The target was a 2Fe-2S ferredoxin-type domain-containing protein from Verrucomicrobiota, possibly one domain of a longer chain. The binder was a nanobody. Residues are numbered sequentially along each chain shown, not by an antibody scheme.

Target sequence: MCLGGHAEDWDSSCRQVGRGRFDNLRMAKITILPAQATAEVPDGENLIEAGEAAGVEMEAGCFNCSCGTCVAEVVSGMENITEPTPEELDVLDQWNKDPEKFRLTCCNKILHGEVVLRAGH

Starting binder sequence: QVQLQESGGGLVQPGGSLRLSCAASGFTISDYYMRWYRQAPGEEREFVAFIFPYVDATNYADSVKGRFTISRDNGKNTLYLQMNSLKPEDTAVYFCVASRRYRGSSWGQGTQVTVSS

The two are predicted to dock like this:
Amino acid sequence: MCLGGHAEDWDSSCRQVGRGRFDNLRMAKITILPAQATAEVPDGENLIEAGEAAGVEMEAGCFNCSCGTCVAEVVSGMENITEPTPEELDVLDQWNKDPEKFRLTCCNKILHGEVVLRAGH
Amino acid sequence: QVQLQESGGGLVQPGGSLRLSCAASGFTISDYYMRWYRQAPGEEREFVAFIFPYVDATNYADSVKGRFTISRDNGKNTLYLQMNSLKPEDTAVYFCVASRRYRGSSWGQGTQVTVSS
């Protein structure tokens, strides 16, 4: 699942989503706690940018799954987030975070549906 | 260098309209996540509106939905905020904000909007 033809978006399967003649853009919903900020975002959007679209100043340090600054609790919708890589799991382990409850937002995407994050700490 | 310059602020009566402009230089505006924030004296800055790169998807703070519209003109490399039905509580300095995935945000210097009889 990929949204917008951003020059840095990698996956060729995404090039037909969005602003073509027949727009079939699908939207996911992000909610950020404790702010209770909500936004609809294109399917496949990065979790940091989804939170920013909801109006939350999200924390991120590295954007490459290495520092852990972006860790957030997933209150609901874990099944709607990209699967963790071994690299992410190693970082979560270093911070003693359970990957069934916590994810690194900078290197993961909301694929569809709804996700509720507790972010900022 | 990413540079953002807001303009179009001013004094307006309640119920009036203003259009803010944010001229961008050093980057192509359609490649960036663009947004507006505002800050009244003594208050924390507050999200106003967001527009995604390349698509027309937008989001607004509840306090401005239906009254404000974010848009961009890629030919002029300029972001806009159309503000209608202005209220005294909309009084603030308005900031244009740009970011790109995997990078931090850049902020303009702001333009003052004052809504007063």
């Amino acid at each position: 699942m990929c949204l917008g033809g951003h020059a840095e978006d990698w996956d060729s399967s995404c090039r037909q989503v969005g602003r073509g003649r027949f727009d079939n853009l699908r939207m996911a919903k992000i909610t950020i706690l404790p702010a209770q900020a909500t936004a609809e975002v294109p399917d496949g959007e990065n979790l940091i940018e989804a939170g920013e679209a909801a109006g939350v100043e999200m924390e991120a340090g590295c954007f490459n799954c290495s520092c852990g600054t972006c860790v957030a609790e997933v209150v609901s919708g874990m099944e709607n987030i990209t699967e963790p890589t071994p690299e992410e799991l190693d970082v979560l382990d270093q911070w003693n975070k359970d990957p069934e409850k916590f994810r690194l937002t900078c290197c993961n995407k909301i694929l569809h549906g709804e996700v509720v994050l507790r972010a900022g700490h | 260098q990413v540079q953002l310059q807001e303009s179009g602020g001013g004094l307006v009566q309640p119920g009036g309209s203003l259009r803010l402009s944010c001229a961008a230089s050093g980057f192509t505006i359609s490649d960036y996540y663009m947004r507006w924030y505002r800050q009244a004296p003594g208050e924390e800055r507050e999200f106003v509106a967001f527009i995604f790169p390349y698509v027309d998807a937008t989001n607004y703070a509840d306090s401005v939905k239906g009254r404000f519209t974010i848009s961009r003109d890629n030919g002029k490399n300029t972001l806009y905020l159309q503000m209608n039905s202005l209220k005294p509580e909309d009084t603030a300095v308005y900031f244009c904000v740009a970011s790109r995935r995997y990078r931090g945000s850049s902020w303009g210097q702001g333009t003052q909007v004052t809504v007063s009889s």

Every structure and every outcome below came from a structure prediction model, not from an assay, so whether any of these designs really binds is unknown.

The modelled site on the target combined a helix carrying E49, E52, A53 and A54, strand residues M27 and T38 to P42, and loop residues including E45, N46, G55, E57 and F63. It was thus both acidic and partly apolar. In the starting model, binder R35, R45 and R101 formed salt bridges with target E52, E57 and E45 respectively, and R101 also paired with D9. Binder F50 lay against E52 and A53, and F52 against V41, P42, E45 and A53. The side chain of binder N59 hydrogen-bonded to the backbone of A53. Y33 and Y37 added polar and aromatic contacts, F47 sat on G55, and Y102 met F63.

Each round below was compared with the current lead, the best design up to that point.

## Round 1: Y54H

Y54, in CDR2 of the binder, lay against target G5 and H6. The mutation Y54->H replaced its phenol with a smaller imidazole. Applied to this binder, it was predicted to be neutral for binding the target, and the lead was kept. H54 held no steady contact, which suggests that the tyrosine's contacts with G5 and H6 had been worth little.

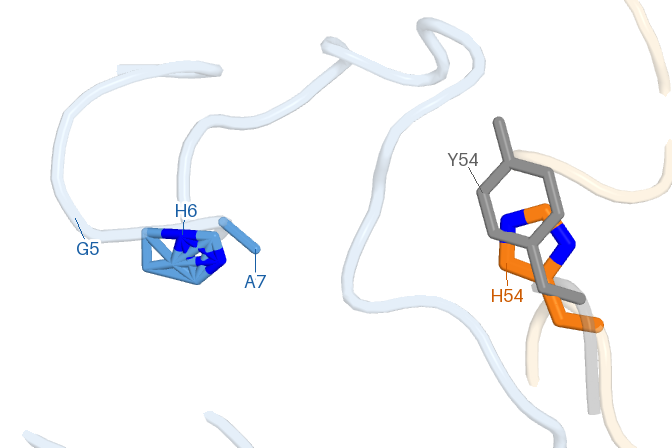
Close-up of Y54H, with the old side chain in gray, the new one in orange and target residues G5, H6 and A7 in blue. Here and below, any dashes link polar atoms that lie close in one sampled model; the discussion ignores those that don't recur across predictions.

## Round 2: Y54G, A57V and G104P

Three mutations were made together. Y54->G removed the side chain facing G5 and H6; A57->V enlarged a CDR2 residue that only grazed target M27; and G104->P changed a CDR3 residue with no steady contact. The triple variant was predicted to bind the target more tightly than the current lead, and all three mutations were carried forward. V57 now lay firmly against M27, while G54 and P104 had no steady partner. The larger apolar side chain at 57 probably suited M27, but the gain could not be assigned to any one change.

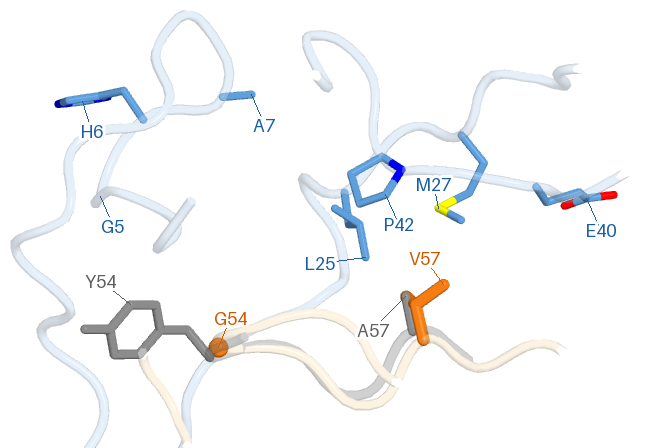
Close-up of Y54G and A57V, with target residues G5, H6, A7, L25, M27, E40 and P42.

## Round 3: Y102W

In the current lead, Y102 of CDR3 made only light contact with target N46, F63 and C106. Y102->W put a larger aromatic ring there. The entry for Y102W against the target was a predicted regression from the current lead, so Y102 stayed. W102 did settle against F63, so the contacts do not explain the loss; the bulk of the indole may have fitted poorly.

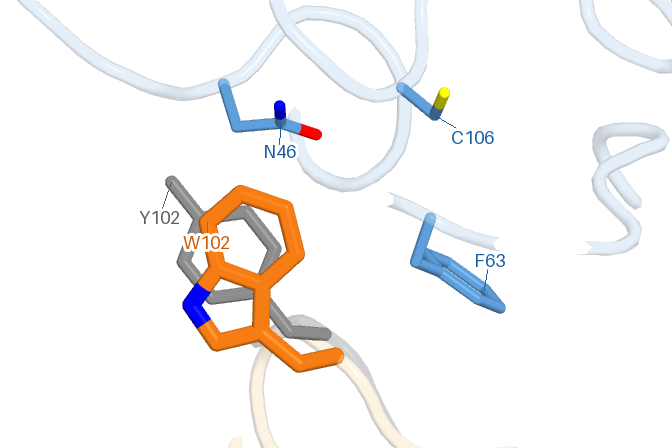
Close-up of Y102W, with target residues N46, F63 and C106.

## Round 4: V55I, V57A and P104G

V55, in CDR2, rested on target F22, V57 on M27, and P104 had no steady contact. V55->I lengthened the first side chain, while V57->A and P104->G reversed two mutations carried by the lead. What the combination did to predicted binding was to reduce it, and none of it was kept. I55 moved its contact to L25, and A57 merely grazed M27. The weaker apolar contact at 57 may have contributed, but the three effects could not be separated.

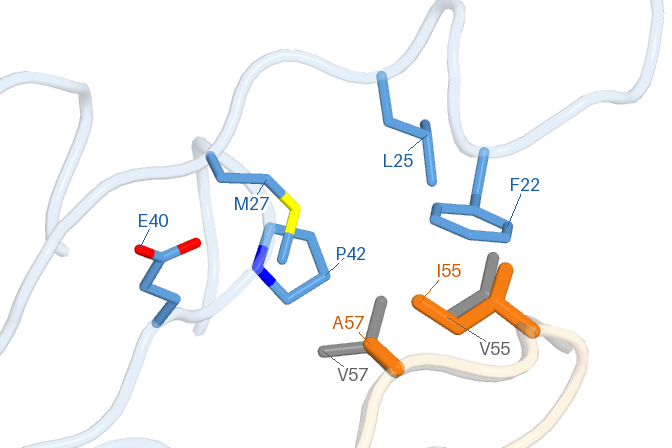
Close-up of V55I and V57A, with target residues F22, L25, M27, E40 and P42.

## Round 5: Y102L and S105A

Y102 still touched N46, F63 and C106 only lightly, and S105, also in CDR3, touched nothing steadily. Y102->L exchanged an aromatic side chain for a compact aliphatic one, and S105->A removed a hydroxyl. Predicted target affinity for the pair, versus the current lead, was higher, and both were carried forward. L102 lay against N46 and F63, and its backbone hydrogen-bonded to E49; A105 remained without a partner. A compact apolar side chain probably suited the surface around F63, although S105->A was not tested apart from it.

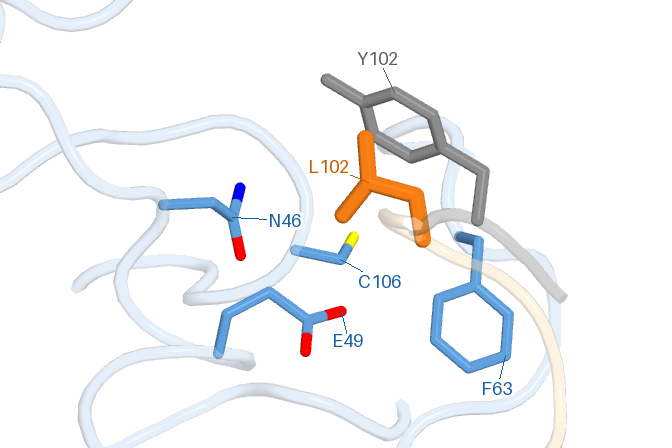
Close-up of Y102L, with target residues N46, E49, F63 and C106.

## Round 6: G54Y, V55I and V57A

In the lead, G54 and V55 only skimmed target R21 and L25, while V57 rested on M27. G54->Y restored the original tyrosine, V55->I added a methylene group, and V57->A trimmed the valine. Together they were predicted to be neutral for binding the target, and the lead was unchanged. Y54 found no steady contact, I55 gained a firmer one with L25, and A57 loosened from M27. The gain at 55 may have offset the loss at 57.

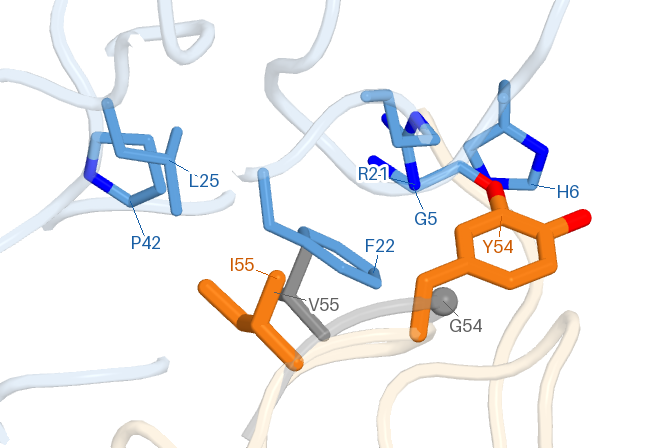
Close-up of V55I and G54Y, with target residues G5, H6, R21, F22, L25 and P42.

## Round 7: D56Y and N59V

D56 of CDR2 had no steady target contact. N59 was busier: its side chain hydrogen-bonded to the backbone of T38 and A53 and lay against A39. D56->Y introduced an aromatic ring, and N59->V replaced an amide with an apolar group. The double variant was predicted to bind the target far less tightly than the current lead, and it was dropped. The model could not place it reliably, so no new contacts can be described. Valine's side chain cannot hydrogen-bond, a likely handicap at 59, but the pair was not separated.

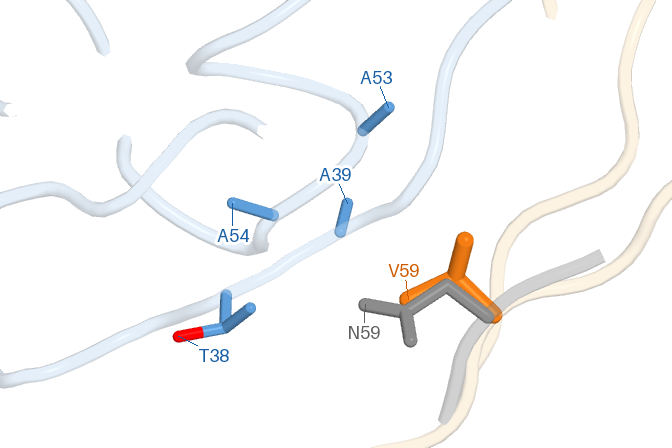
Close-up of N59V, the variant laid onto the earlier design's pose, with target residues T38, A39, A53 and A54.

## Round 8: D56G

D56->G was now made alone, removing a side chain that had no steady target contact. The entry for D56G against the target was a large predicted regression from the current lead, and D56 was retained. G56 touched nothing steadily either, but nearby N59 lost its hydrogen bond to the backbone of A53. Glycine is flexible, so it may have loosened the loop that positions N59.

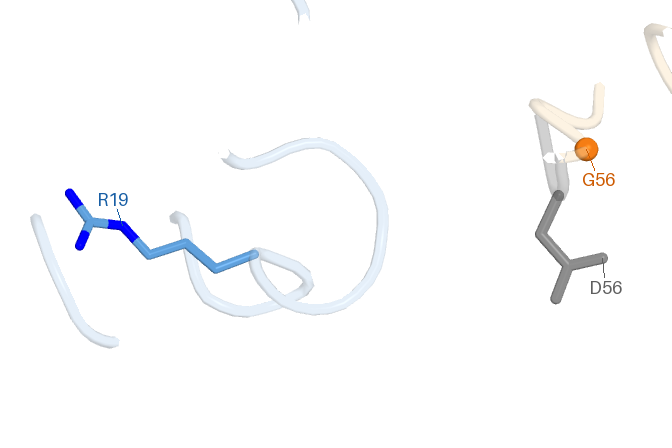
Close-up of D56G, with target residue R19.

## Round 9: R35K and V55F

R35, in CDR1, formed a salt bridge with target E52, and V55 brushed L25. R35->K kept the positive charge on a different head group, and V55->F added an aromatic ring. What the pair did to predicted binding was to reduce it severely, and the lead stood. K35 still paired with E52, and F55 lay against P42. These contacts do not explain so large a loss, nor do they show which mutation caused it.

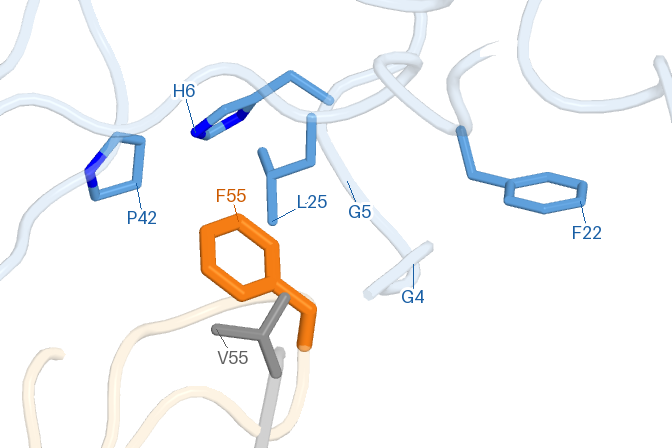
Close-up of V55F, with target residues G4, G5, H6, F22, L25 and P42.

## Round 10: D56N and L102I

D56 again had no steady contact, while L102 lay against N46 and F63 and its backbone hydrogen-bonded to E49. D56->N removed a negative charge, and L102->I moved the side chain's branch point closer to the backbone. Predicted affinity versus the current lead was lower, and neither mutation was kept. N56 grazed F22. I102 kept the backbone hydrogen bond but now lay against I48, E49 and E52. R101 paired with E49 and reached F63, and R103 hydrogen-bonded to the backbone of M58. However, R35 lost its salt bridge with E52 and P104 its contact with F63. Those losses may have outweighed the gains.

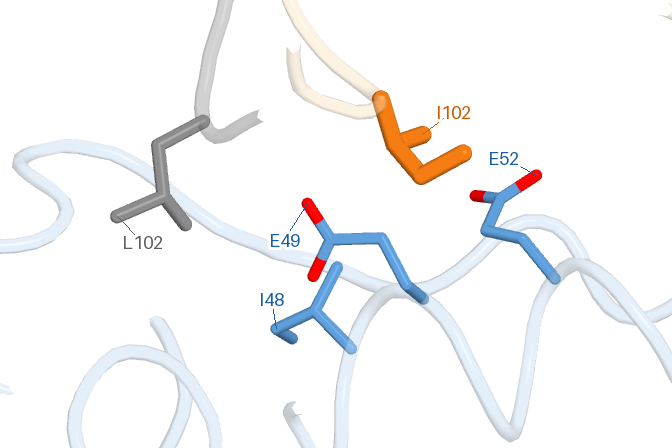
Close-up of L102I, the old binder laid onto the new pose, with target residues I48, E49 and E52.

## Round 11: R103V

R103, in CDR3, made slight contact with F63. R103->V replaced its long charged side chain with a short apolar one. The mutation was predicted to be detrimental to binding the target, and R103 remained. V103 had no steady contact, and the backbone of neighbouring L102 lost its hydrogen bond to E49. That loss is the likeliest reason for the decline.

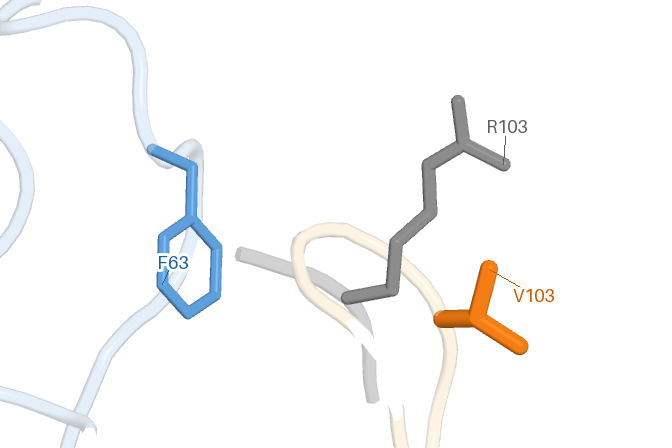
Close-up of R103V, with target residue F63.

## Round 12: D56Y and R103G

This round paired D56->Y, at a position without steady contact, with R103->G, which removed the side chain near F63. The variant was predicted to bind the target about as well as the current lead, which was therefore retained. Y56 lay against D11 and Q16, and G103 still skimmed F63. The tyrosine's new contacts may have compensated for a cost elsewhere, but the pair does not show this.

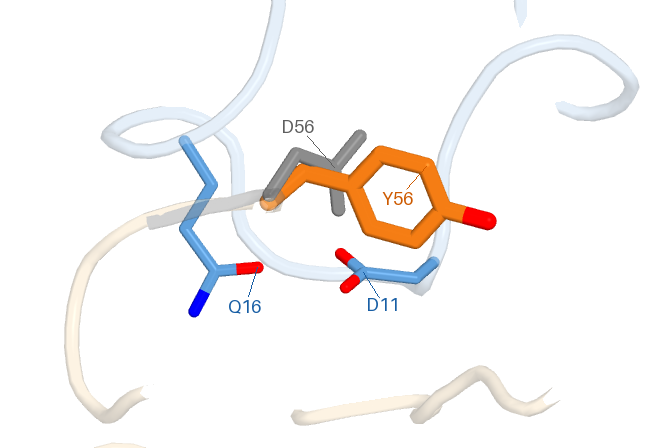
Close-up of D56Y, the old binder laid onto the new pose, with target residues D11 and Q16.

## Round 13: F52Y, D56E and P104Y

F52, in CDR2, lay against V41, P42, E45 and A53, and P104 now rested on F63; D56 had no steady partner. F52->Y added a hydroxyl, D56->E lengthened an acid, and P104->Y brought in a large aromatic ring. The entry for this triple variant against the target was a large predicted regression from the current lead, and nothing was carried forward. The model gave no dependable placement. A polar hydroxyl may have sat badly in the apolar setting of F52, but the other two mutations could equally have been responsible.

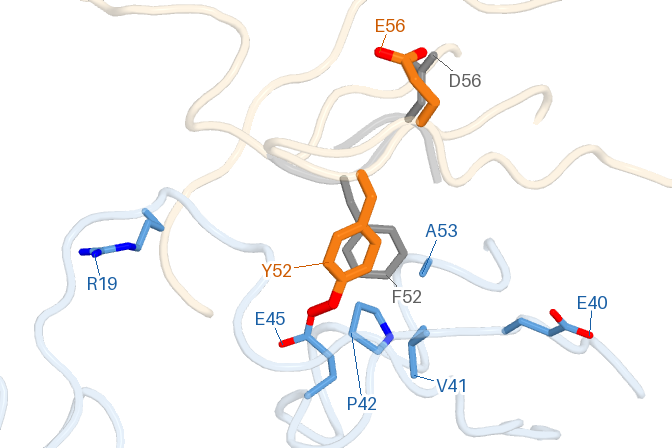
Close-up of F52Y and D56E, with target residues R19, E40, V41, P42, E45 and A53.

## Round 14: R100E

R100, in CDR3, came only loosely near target E49. R100->E reversed its charge. What the mutation did to predicted binding was to improve it, and E100 joined the lead. E100 was just as loosely placed near E49. Two acids side by side would not be expected to attract, so the contacts leave this gain unexplained.

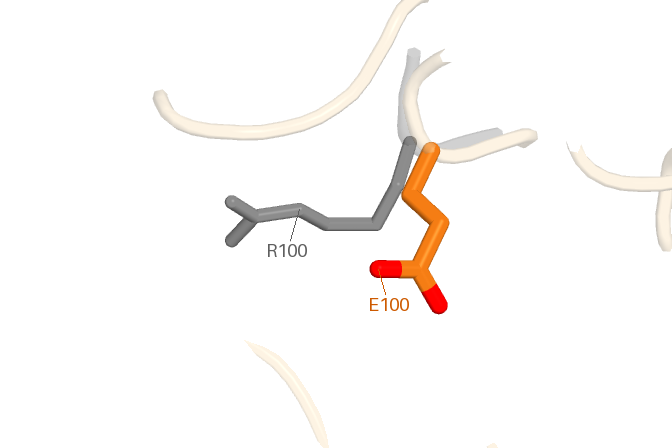
Close-up of R100E, with no target residue close enough to be drawn.

## Round 15: R35N

R35 held its salt bridge with target E52. R35->N, made alone, substituted a shorter, neutral amide. Predicted affinity versus the current lead was far lower, and the arginine was kept. The variant had no trustworthy pose. Asparagine carries no charge to pair with E52, which probably accounts for much of the loss.

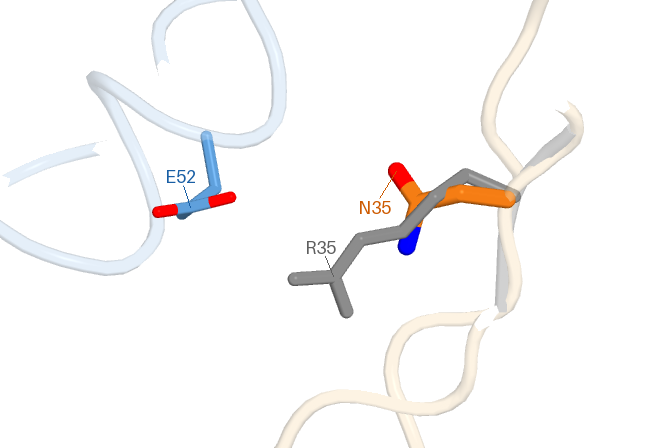
Close-up of R35N, the variant laid onto the earlier design's pose, with target residue E52.

## Round 16: F52L, N59F and L102R

Three contact residues changed at once. F52 lay against V41, P42, E45 and A53; N59 hydrogen-bonded to the backbone of T38 and A53 and touched A39; L102 met N46, F63 and C106, with its backbone hydrogen-bonded to E49. F52->L removed a ring, N59->F removed an amide, and L102->R introduced a charge. The combination was predicted to be strongly detrimental to binding the target, and the lead stood. No pose could be trusted. Losing the amide and placing a charge near F63 are both plausible causes, but they were not separated.

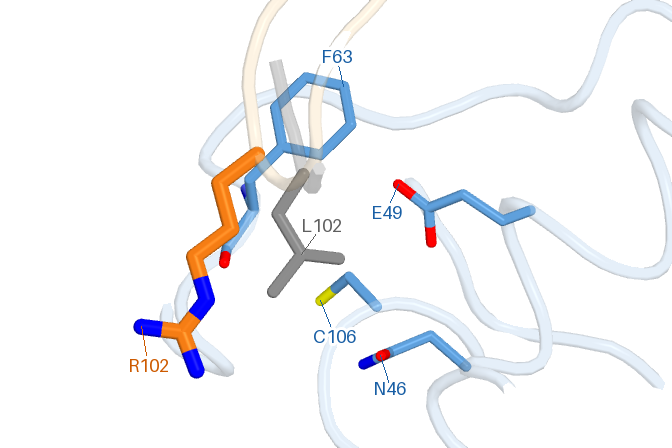
Close-up of L102R, the variant laid onto the earlier design's pose, with target residues N46, E49, F63 and C106.

## Round 17: F50K

F50, in CDR2, lay against E52 and A53 on the target helix. F50->K exchanged its aromatic ring for a flexible, positively charged chain. The variant was predicted to bind the target far less tightly than the current lead, and F50 stayed. Its placement was unreliable. Lysine might have attracted E52, but that evidently did not make up for the lost aromatic surface.

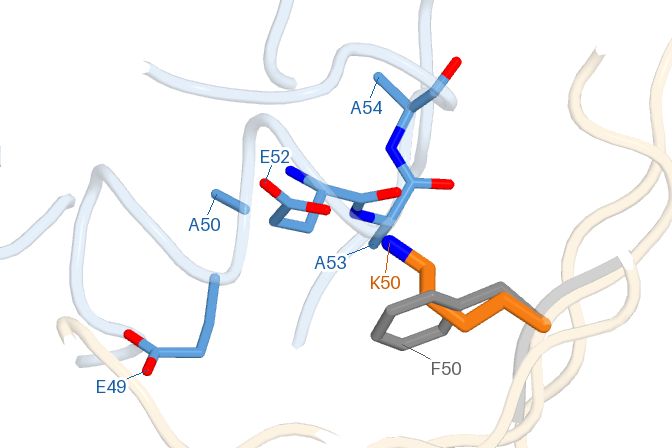
Close-up of F50K, the variant laid onto the earlier design's pose, with target residues E49, A50, E52, A53 and A54.

## Round 18: F52G and P104N

F52 still covered V41, P42, E45 and A53, and P104 rested on F63. F52->G removed the whole side chain, and P104->N replaced an apolar ring with a polar amide. The entry for the pair against the target was a large predicted regression from the current lead, and both were rejected. Again the model settled on no reliable pose. Glycine leaves nothing to cover the apolar patch, a probable cause, though P104->N may have added to it.

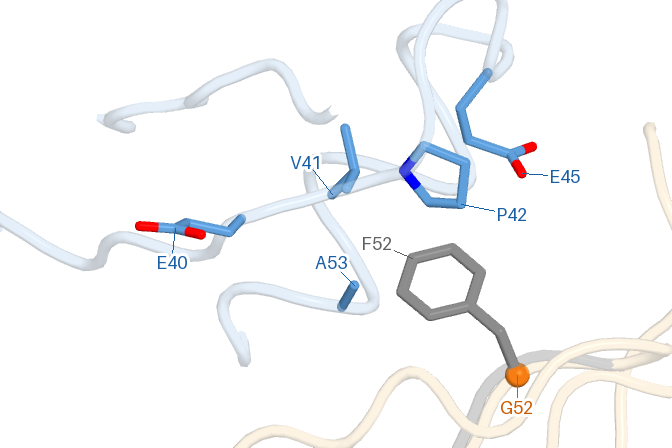
Close-up of F52G, the variant laid onto the earlier design's pose, with target residues E40, V41, P42, E45 and A53.

## Round 19: R103Y

R103 made its usual light contact with F63. R103->Y replaced the charged chain with an aromatic ring. What this did to predicted binding was to reduce it greatly, and R103 was kept. Y103 grazed A60 and F63, but the binder shifted on the target and P104 lost its contact with F63. The bulky ring may have disturbed the neighbouring loop.

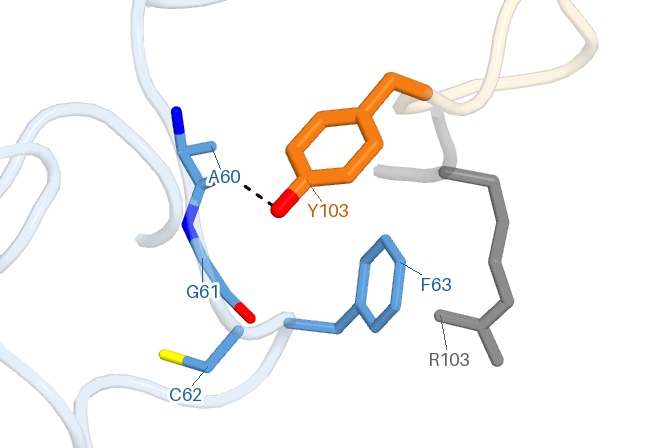
Close-up of R103Y, with target residues A60, G61, C62 and F63.

## The final design

The best design overall was the lead from round 14, which carried Y54G, A57V, R100E, Y102L, G104P and S105A. It was predicted to bind far better than the starting binder, and its modelled interface was moderately confident.

Final binder sequence: QVQLQESGGGLVQPGGSLRLSCAASGFTISDYYMRWYRQAPGEEREFVAFIFPGVDVTNYADSVKGRFTISRDNGKNTLYLQMNSLKPEDTAVYFCVASERLRPASWGQGTQVTVSS

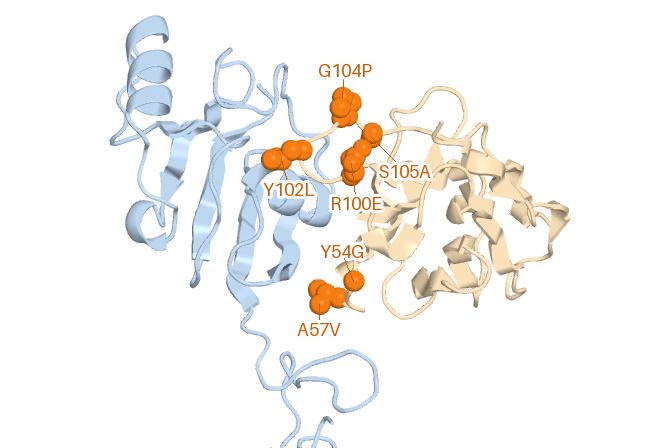
The whole final complex, with the target in pale blue, the binder in pale orange and the side chains that differ from the start as orange spheres.

## What this target wants from a binder

The predictions favor positive charge opposite the target's acids. R35 facing E52 is the best supported case: asparagine alone was far worse, and lysine, tested alongside V55F, also failed. R45 and R101 face E57 and E45 in the same way but were never varied. Charge is not a general rule, however, since R100E was predicted to help.

CDR2 should present aromatic surface. F50 did not tolerate lysine. F52, over V41 and P42, lost with tyrosine, leucine and glycine, though always in company. N59 is best kept as a side chain able to hydrogen-bond to the backbone of T38 and A53; valine and phenylalanine failed there, again only in combinations. Valine at 57 suits M27 but is not clearly essential. Position 54 is permissive, and D56 should not become glycine.

In CDR3, a compact leucine at 102 is favored near F63. Tryptophan alone was worse, and isoleucine and arginine appeared only in losing combinations. Proline at 104 is a reasonable choice, though it was never tested alone. At 103, valine and tyrosine are best avoided, while glycine was tolerated alongside D56Y.